# Mutational analysis of a nanobody designed against ribosomal protein bS6

The target is small ribosomal subunit protein bS6 from Trichlorobacter lovleyi.

Target sequence: MRKYETIFILQPDLAEDDVKSVTDKVQDVVASLKGDFHRLDDWGTRKLAYAIRKFPRGRYYYLRFDGGAQLVAELERRLRLDEKVLRFLSVNITDEPEKKVAERKPVIEAAEAPEAAEAAAE

Starting nanobody, numbered sequentially: EVQLLESGGGEVQPGGSLRLSCAASGFTFSDYFMSWYRQAPGKQREWVSTILTGGITYYAESVKGRFTISRDNAKNTLYLQMSSLRAEDTAVYYCATPSPKVQAFRNPADMAYWGQGTLVTVKP

Modelled complex:
């Protein structure tokens, strides 16, 4: 089992039922691939360094879980296909101290979101 | 105000079963991870089980296979079905929940709200 974190950014003005659909999906993916769910934090709506799909703000979530590489791949595949998700970044943190991980700041605006990058190319 | 009220504790023989309930009020129950914790005499409060907002469940290794957590969002009630009870399960059992913004659940410090507790005694 490896330790992962995934930060994902949702559109800023989604109805709470739409937000819940994404957060439930994340919970389900982790469970269905026998991962270990640790926490899901709502970091709130924040200004983006640059607009993503013409949204200048996004609602940030932080997910901490353990699992195999296929779990991360499936999680990212599901997030990539969900139009409510503007961007995501997963990081393998297996060798990092747990305290340092809990203090991690959002850095997703520097990371590549494959579906968002493809949309921008068009 | 948030209120959590446990019930269903009592005395039981080893191998027996009990069902605990936690009535919740003062918040939108379906938006919260809900947890059971327990504290044996002279020991630290320890995590037992959590059910997530989407219904996914997690258990401490010491209770896995013997305890089942569930929730009824229509009744704002959390349950813990305990079976194959052992003397080491004797403790005060607490219903607890984190805040909806910071939903971690394996440490007592993660919890924002606690019930008063219900005593479970497994007689030797």
């Amino acid at each position: 089992m490896r330790k992962y974190e995934t930060i994902f950014i949702l559109q800023p003005d989604l109805a709470e039922d739409d937000v819940k659909s994404v957060t439930d999906k994340v919970q389900d993916v982790v469970a269905s691939l026998k991962g270990d769910f640790h926490r899901l934090d709502d970091w709130g709506t924040r200004k983006l360094a640059y607009a993503i799909r013409k949204f200048p703000r996004g609602r940030y979530y932080y997910l901490r879980f353990d699992g195999g590489a296929q779990l991360v791949a499936e999680l990212e595949r599901r997030l990539r296909l969900d139009e409510k998700v503007l961007r995501f970044l997963s990081v393998n943190i297996t060798d990092e101290p747990e305290k340092k991980v809990a203090e991690r700041k959002p850095v997703i605006e520097a990371a590549e979101a494959p579906e968002a990058a493809e949309a921008a190319a068009e | 105000e948030v209120q959590l009220l446990e019930s269903g504790g009592g005395e039981v023989q080893p191998g027996g079963s009990l069902r605990l309930s936690c009535a919740a009020s003062g918040f939108t129950f379906s938006d919260y991870f809900m947890s059971w914790y327990r504290q044996a005499p002279g020991k630290q409060r320890e995590w037992v089980s959590t059910i997530l907002t989407g219904g996914i469940t997690y258990y401490a290794e010491s209770v896995k296979g013997r305890f089942t957590i569930s929730r009824d969002n229509a009744k704002n009630t959390l349950y813990l079905q305990m079976s194959s009870l052992r003397a080491e399960d004797t403790a005060v059992y607490y219903c607890a929940t984190p805040s909806p913004k910071v939903q971690a659940f394996r440490n007592p410090a993660d919890m924002a709200y606690w019930g008063q507790g219900t005593l479970v005694t497994v007689k030797p």

All structures and outcomes described here are computational predictions, and none has been tested experimentally.

## G54S

G54S, in the nanobody's CDR2, improves predicted binding and becomes the baseline. Glycine offers only a backbone hydrogen bond to target Q27. Serine keeps that bond, adds another through its hydroxyl, and packs against target D24 and Q27. A small polar side chain appears to suit this polar helix face.

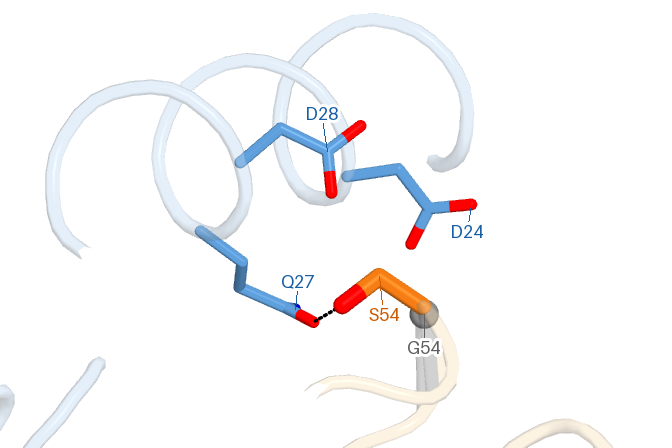
G54S beside target D24, Q27 and D28, with the old side chain in gray, the new one in orange and target residues in blue. Dashes in these pictures mark polar contacts in a single prediction; the text counts only contacts that most of the models share.

## T53Y

At the neighbouring position, T53Y greatly reduces predicted binding and is discarded. Threonine hydrogen-bonds to target Q27 and, through its backbone, to K20. Tyrosine bonds to target D24 and Q27 but loses K20, while binder L52 and F33 lose packing contacts. The large ring probably disturbs its neighbours more than its own contacts can repay.

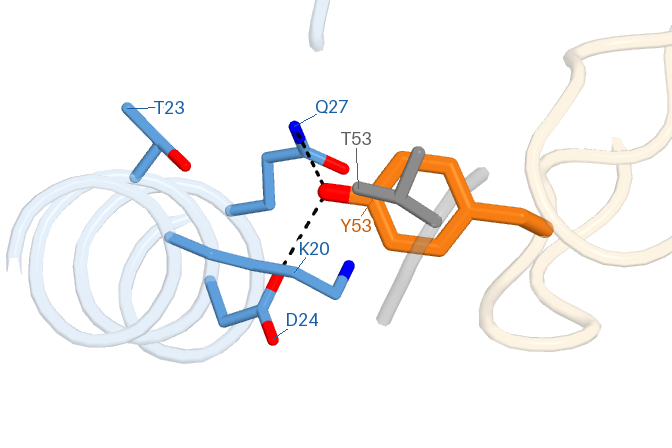
T53Y with target K20, T23, D24 and Q27.

## Y58F

Predicted binding is reduced by Y58F in CDR2, so tyrosine stays. Both rings rest against target F37, and the local contacts do not explain why the hydroxyl matters. The cost may be indirect, since binder K101 loses its packing and salt bridge with target D42.

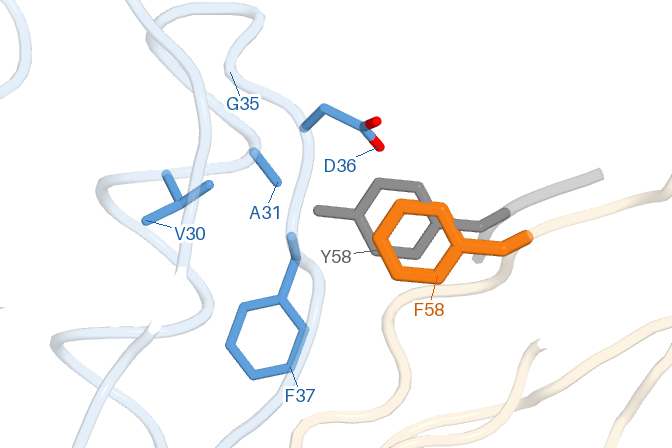
Y58F with target V30, A31, G35, D36 and F37.

## V102T

The CDR3 mutation V102T improves predicted binding and joins S54 in the baseline. Valine only grazes target R39, L40 and D41. Threonine packs against D41, and the backbone of binder Q103 gains a hydrogen bond to that aspartate. Replacing a methyl with a hydroxyl plausibly suits the charged neighbour while preserving the branched shape.

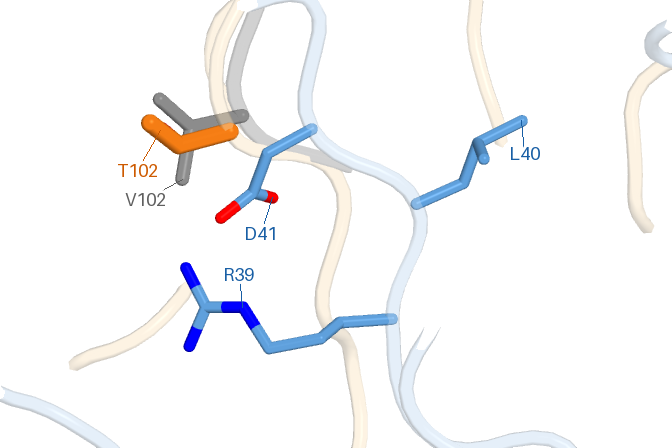
V102T alongside target R39, L40 and D41.

## L52F, T102V, A104S and P108S

Combining L52F in CDR2 with T102V, A104S and P108S in CDR3 sharply reduces predicted binding, and the baseline stands. Beforehand, binder L52 packs against target Q27 and F37, T102 against D41, and A104 against R39, while P108 makes no consistent contact. The variant cannot be placed reliably on the target. It reverses a favourable mutation, but the loss cannot be assigned to any one change.

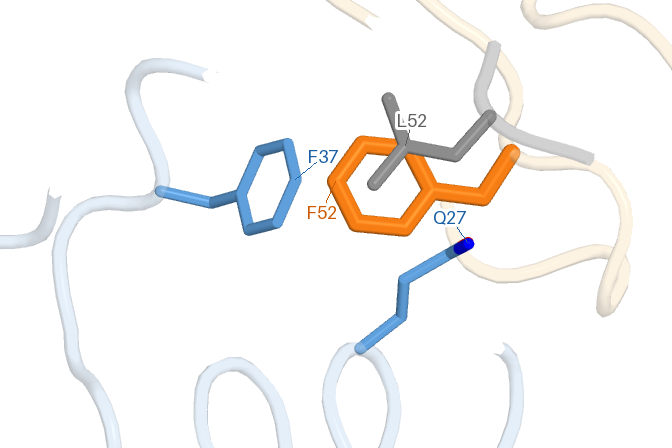
L52F with target Q27 and F37.

## K101R

With K101R in CDR3, predicted binding is reduced, and the variant is set aside. Arginine preserves lysine's backbone pairing, packing and salt bridge with target D42, so these contacts do not explain the result. Losses elsewhere may contribute, including the backbone hydrogen bonds from binder T53 to target K20 and from binder Q103 to target D41.

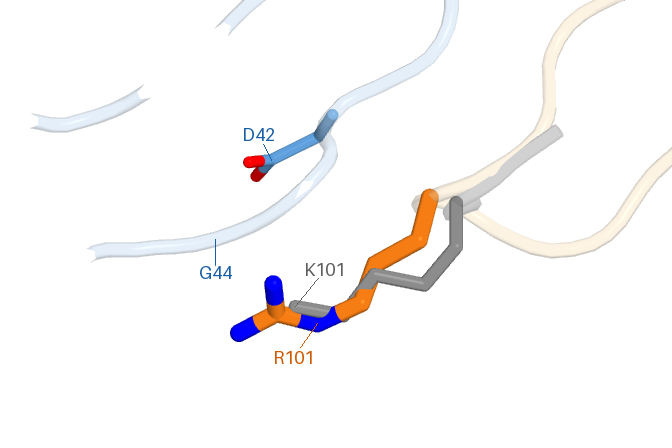
K101R near target D42 and G44.

## Q103M

Q103M, also in CDR3, reduces predicted binding by a large margin and is not adopted. Methionine retains the backbone pairing with target L40 and adds hydrophobic packing against it. However, the backbone bond to target D41 disappears, as do the contacts of binder T102 with D41, T53 with K20, and S54 with D24. In this background, the new packing seems to come at the expense of the wider fit.

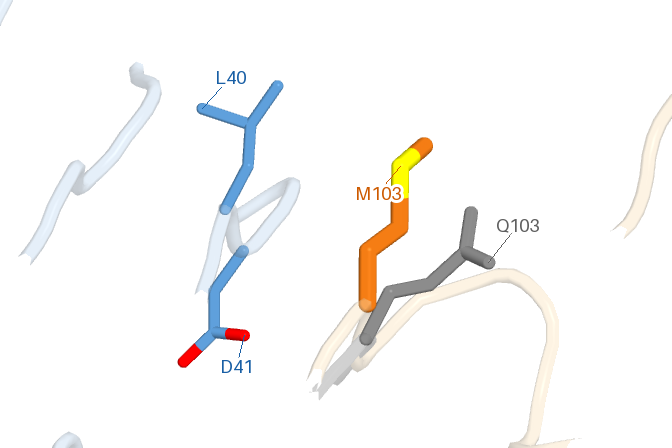
Q103M beside target L40 and D41.

## R106S

The CDR3 variant R106S shows greatly reduced predicted binding, so arginine is retained. R106 forms a salt bridge with target D36 and a hydrogen bond to the backbone of target F37. With serine, no dependable binding arrangement emerges. A short, neutral side chain presumably lacks the reach and charge to anchor this part of the loop.

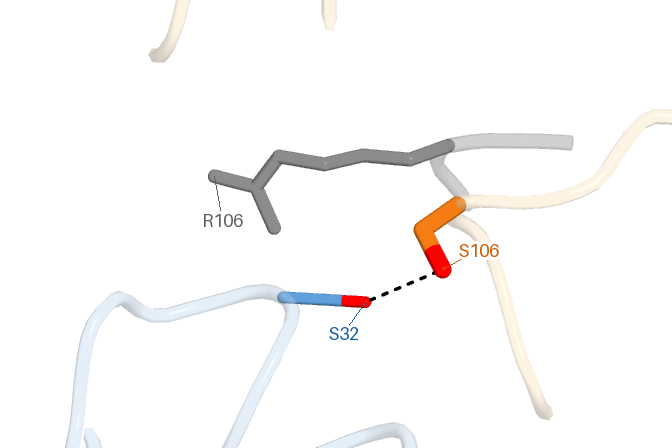
R106S with target S32, showing the previous binder superimposed on the new pose.

## S54G, K101R, T102V and Q103L

Together, S54G, K101R, T102V and Q103L strongly reduce predicted binding, leaving the baseline in place. Binder G54 has no lasting contact with the helix, and R101 keeps its backbone pairing with target D42 but lacks the salt bridge. Binder V102 still packs against target D41, while L103 trades the bond to D41 for packing against L40. Undoing both earlier gains probably contributes, although the effects cannot be separated.

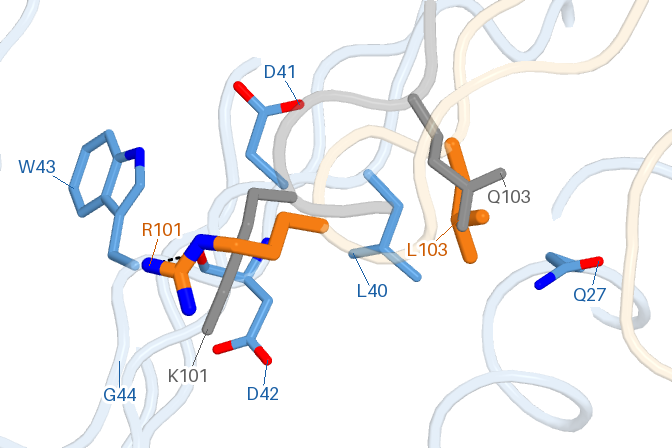
Q103L and K101R with target Q27, L40, D41, D42, W43 and G44.

## D31N, I56V, K101R and Q103M

Predicted binding is slightly improved when D31N, I56V, K101R and Q103M are combined, and all four enter the baseline. In CDR1, N31 brushes target K20, where aspartate had no stable contact. In CDR2, V56 packs against target A31 as isoleucine did. Binder R101 keeps only its backbone pairing with target D42, and M103 pairs with and packs against target L40, losing the bond to D41.

Binder T53 and S54 also gain hydrogen bonds to target D24, and the T53 backbone bond moves from target K20 to Q27. This adjusted fit may offset the cost of K101R and Q103M, each unfavourable alone, but no individual mutation can be credited.

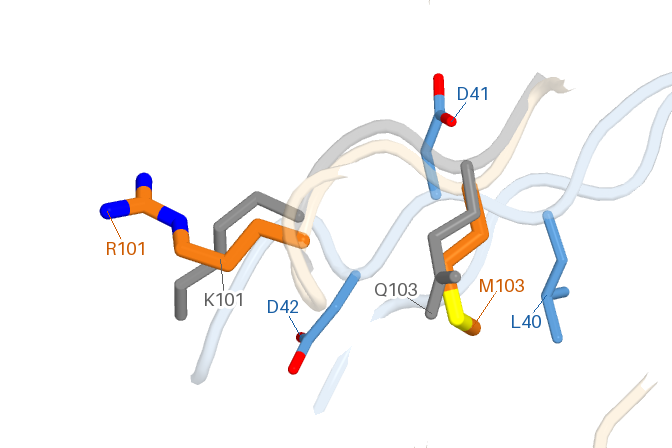
Q103M and K101R with target L40, D41 and D42.

## F105Y

F105Y in CDR3 reduces predicted binding and is dropped. Tyrosine keeps phenylalanine's packing against target F37 and adds a hydrogen bond to its backbone, while binder D110 gains a salt bridge with target R39. These gains leave the decline unexplained, although stripping water from the hydroxyl could cost more than its bond returns.

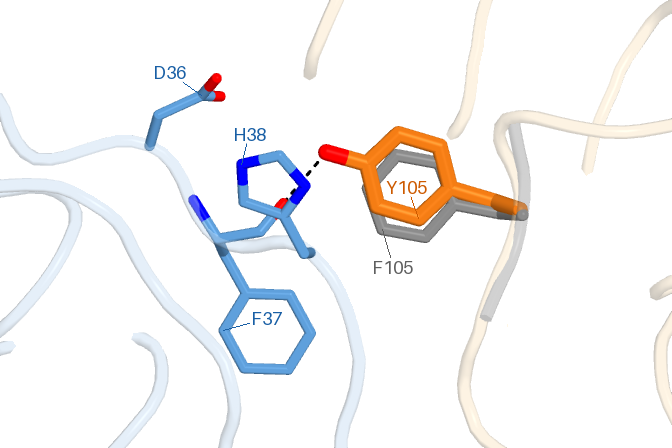
F105Y beside target D36, F37 and H38.

## S54G

Made alone, the reversion S54G reduces predicted binding, so serine remains. Glycine preserves the backbone hydrogen bonds to target D24 and Q27, but gives up the packing against them and the side-chain bonds to target Q27 and D28. This supports a direct contribution from the serine side chain.

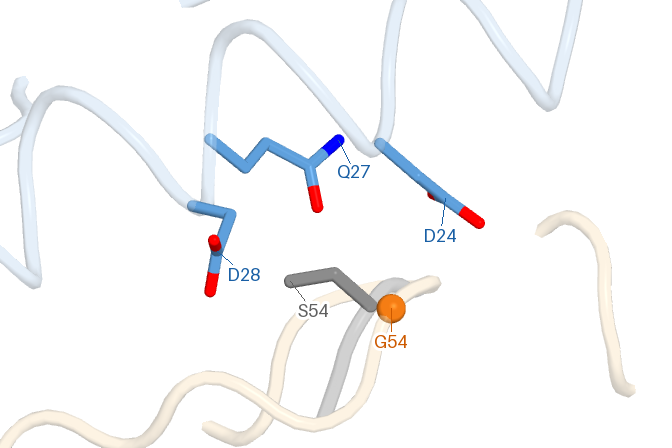
S54G with target D24, Q27 and D28.

## S54N, Y58D, R101N and D110E

A large reduction in predicted binding follows from S54N, Y58D, R101N and D110E, and none is kept. In the baseline, binder S54 bonds to the target helix, Y58 packs against F37, R101 pairs with D42, and D110 in CDR3 has no persistent partner. The variant's placement is too uncertain to assign contacts. Replacing an aromatic ring with a charge beside target F37 is a plausible cause, but is not tested alone.

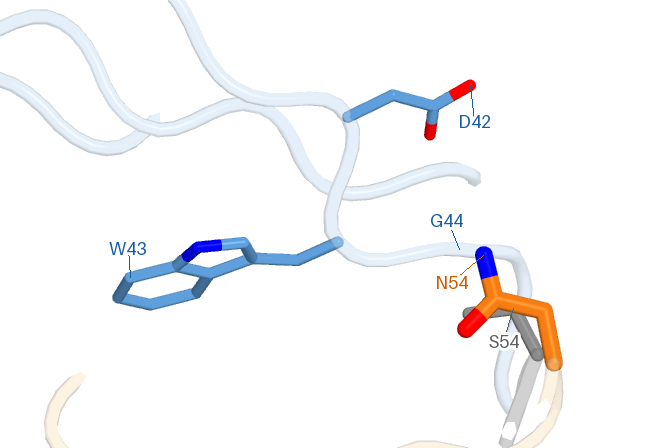
S54N with target D42, W43 and G44, showing the previous binder superimposed on the new pose.

## S54H

S54H leaves predicted binding greatly reduced and is rejected. Histidine packs against target D24, Q27 and D28, but of serine's hydrogen bonds it keeps only the one to D28. Binder T53 also loses its bonds to target Q27, and binder L52 parts from target F37. The ring is probably too bulky for CDR2 to settle against the helix.

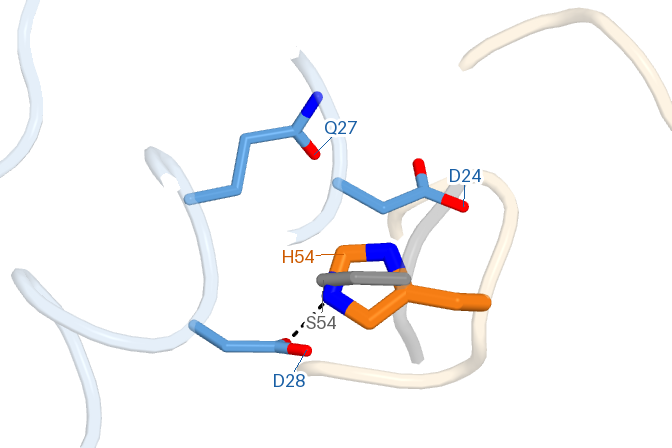
S54H against target D24, Q27 and D28.

## T53G

Removing a CDR2 side chain with T53G markedly reduces predicted binding, and threonine is kept. Its hydrogen bonds to target D24 and Q27 vanish, glycine forms no steady replacement, and binder S54 loses contact with D24. Since tyrosine also fares poorly, this position seems to need a compact hydrogen-bonding side chain.

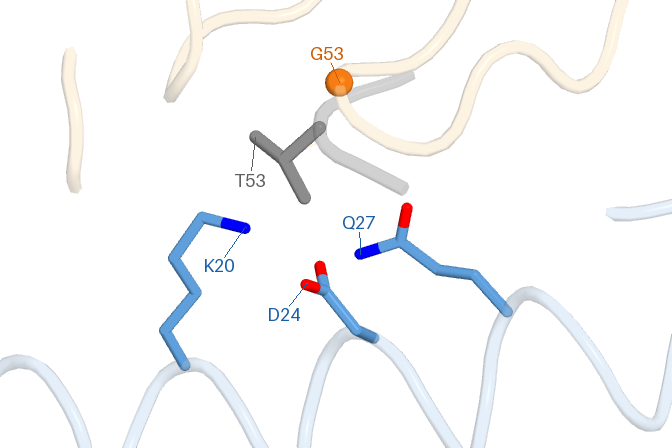
T53G with target K20, D24 and Q27.

## The final design: D31N, G54S, I56V, K101R, V102T and Q103M

The best design carries these six mutations. Its predicted binding is greatly improved over the starting nanobody, and its interface is modelled with confidence.

Final sequence: EVQLLESGGGEVQPGGSLRLSCAASGFTFSNYFMSWYRQAPGKQREWVSTILTSGVTYYAESVKGRFTISRDNAKNTLYLQMSSLRAEDTAVYYCATPSPRTMAFRNPADMAYWGQGTLVTVKP

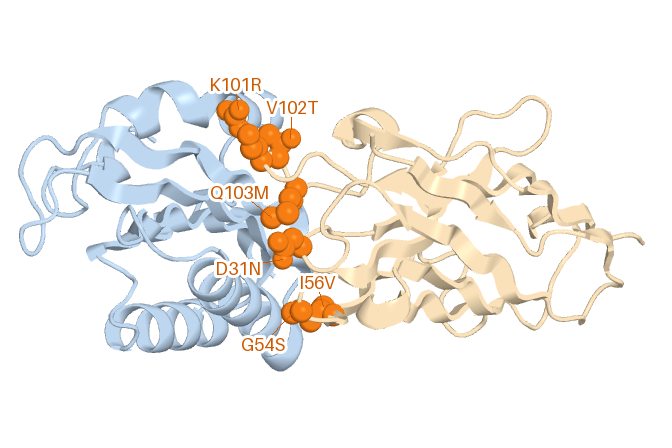
The final complex, with the target in pale blue, the binder in pale orange and side chains that differ from the start as orange spheres.

Against the target helix bearing D24, Q27 and D28, the predictions favour small hydroxyl-bearing residues, namely binder T53 and S54. Around target F37, they place a hydrophobic group of binder F33, L52, Y58 and F105, preferring tyrosine at 58 and phenylalanine at 105. Beside target D36, they favour the long, positive side chain of binder R106.

Along the target strand, binder positions 101 and 103 pair with the backbones of D42 and L40, and threonine is preferred to valine at 102, facing D41. Binder R101 and M103 are favoured only as part of the set that includes N31 and V56. The predictions argue against glycine or bulky rings at 53 and 54, against serine at 106, and against judging a mutation by its added contacts alone.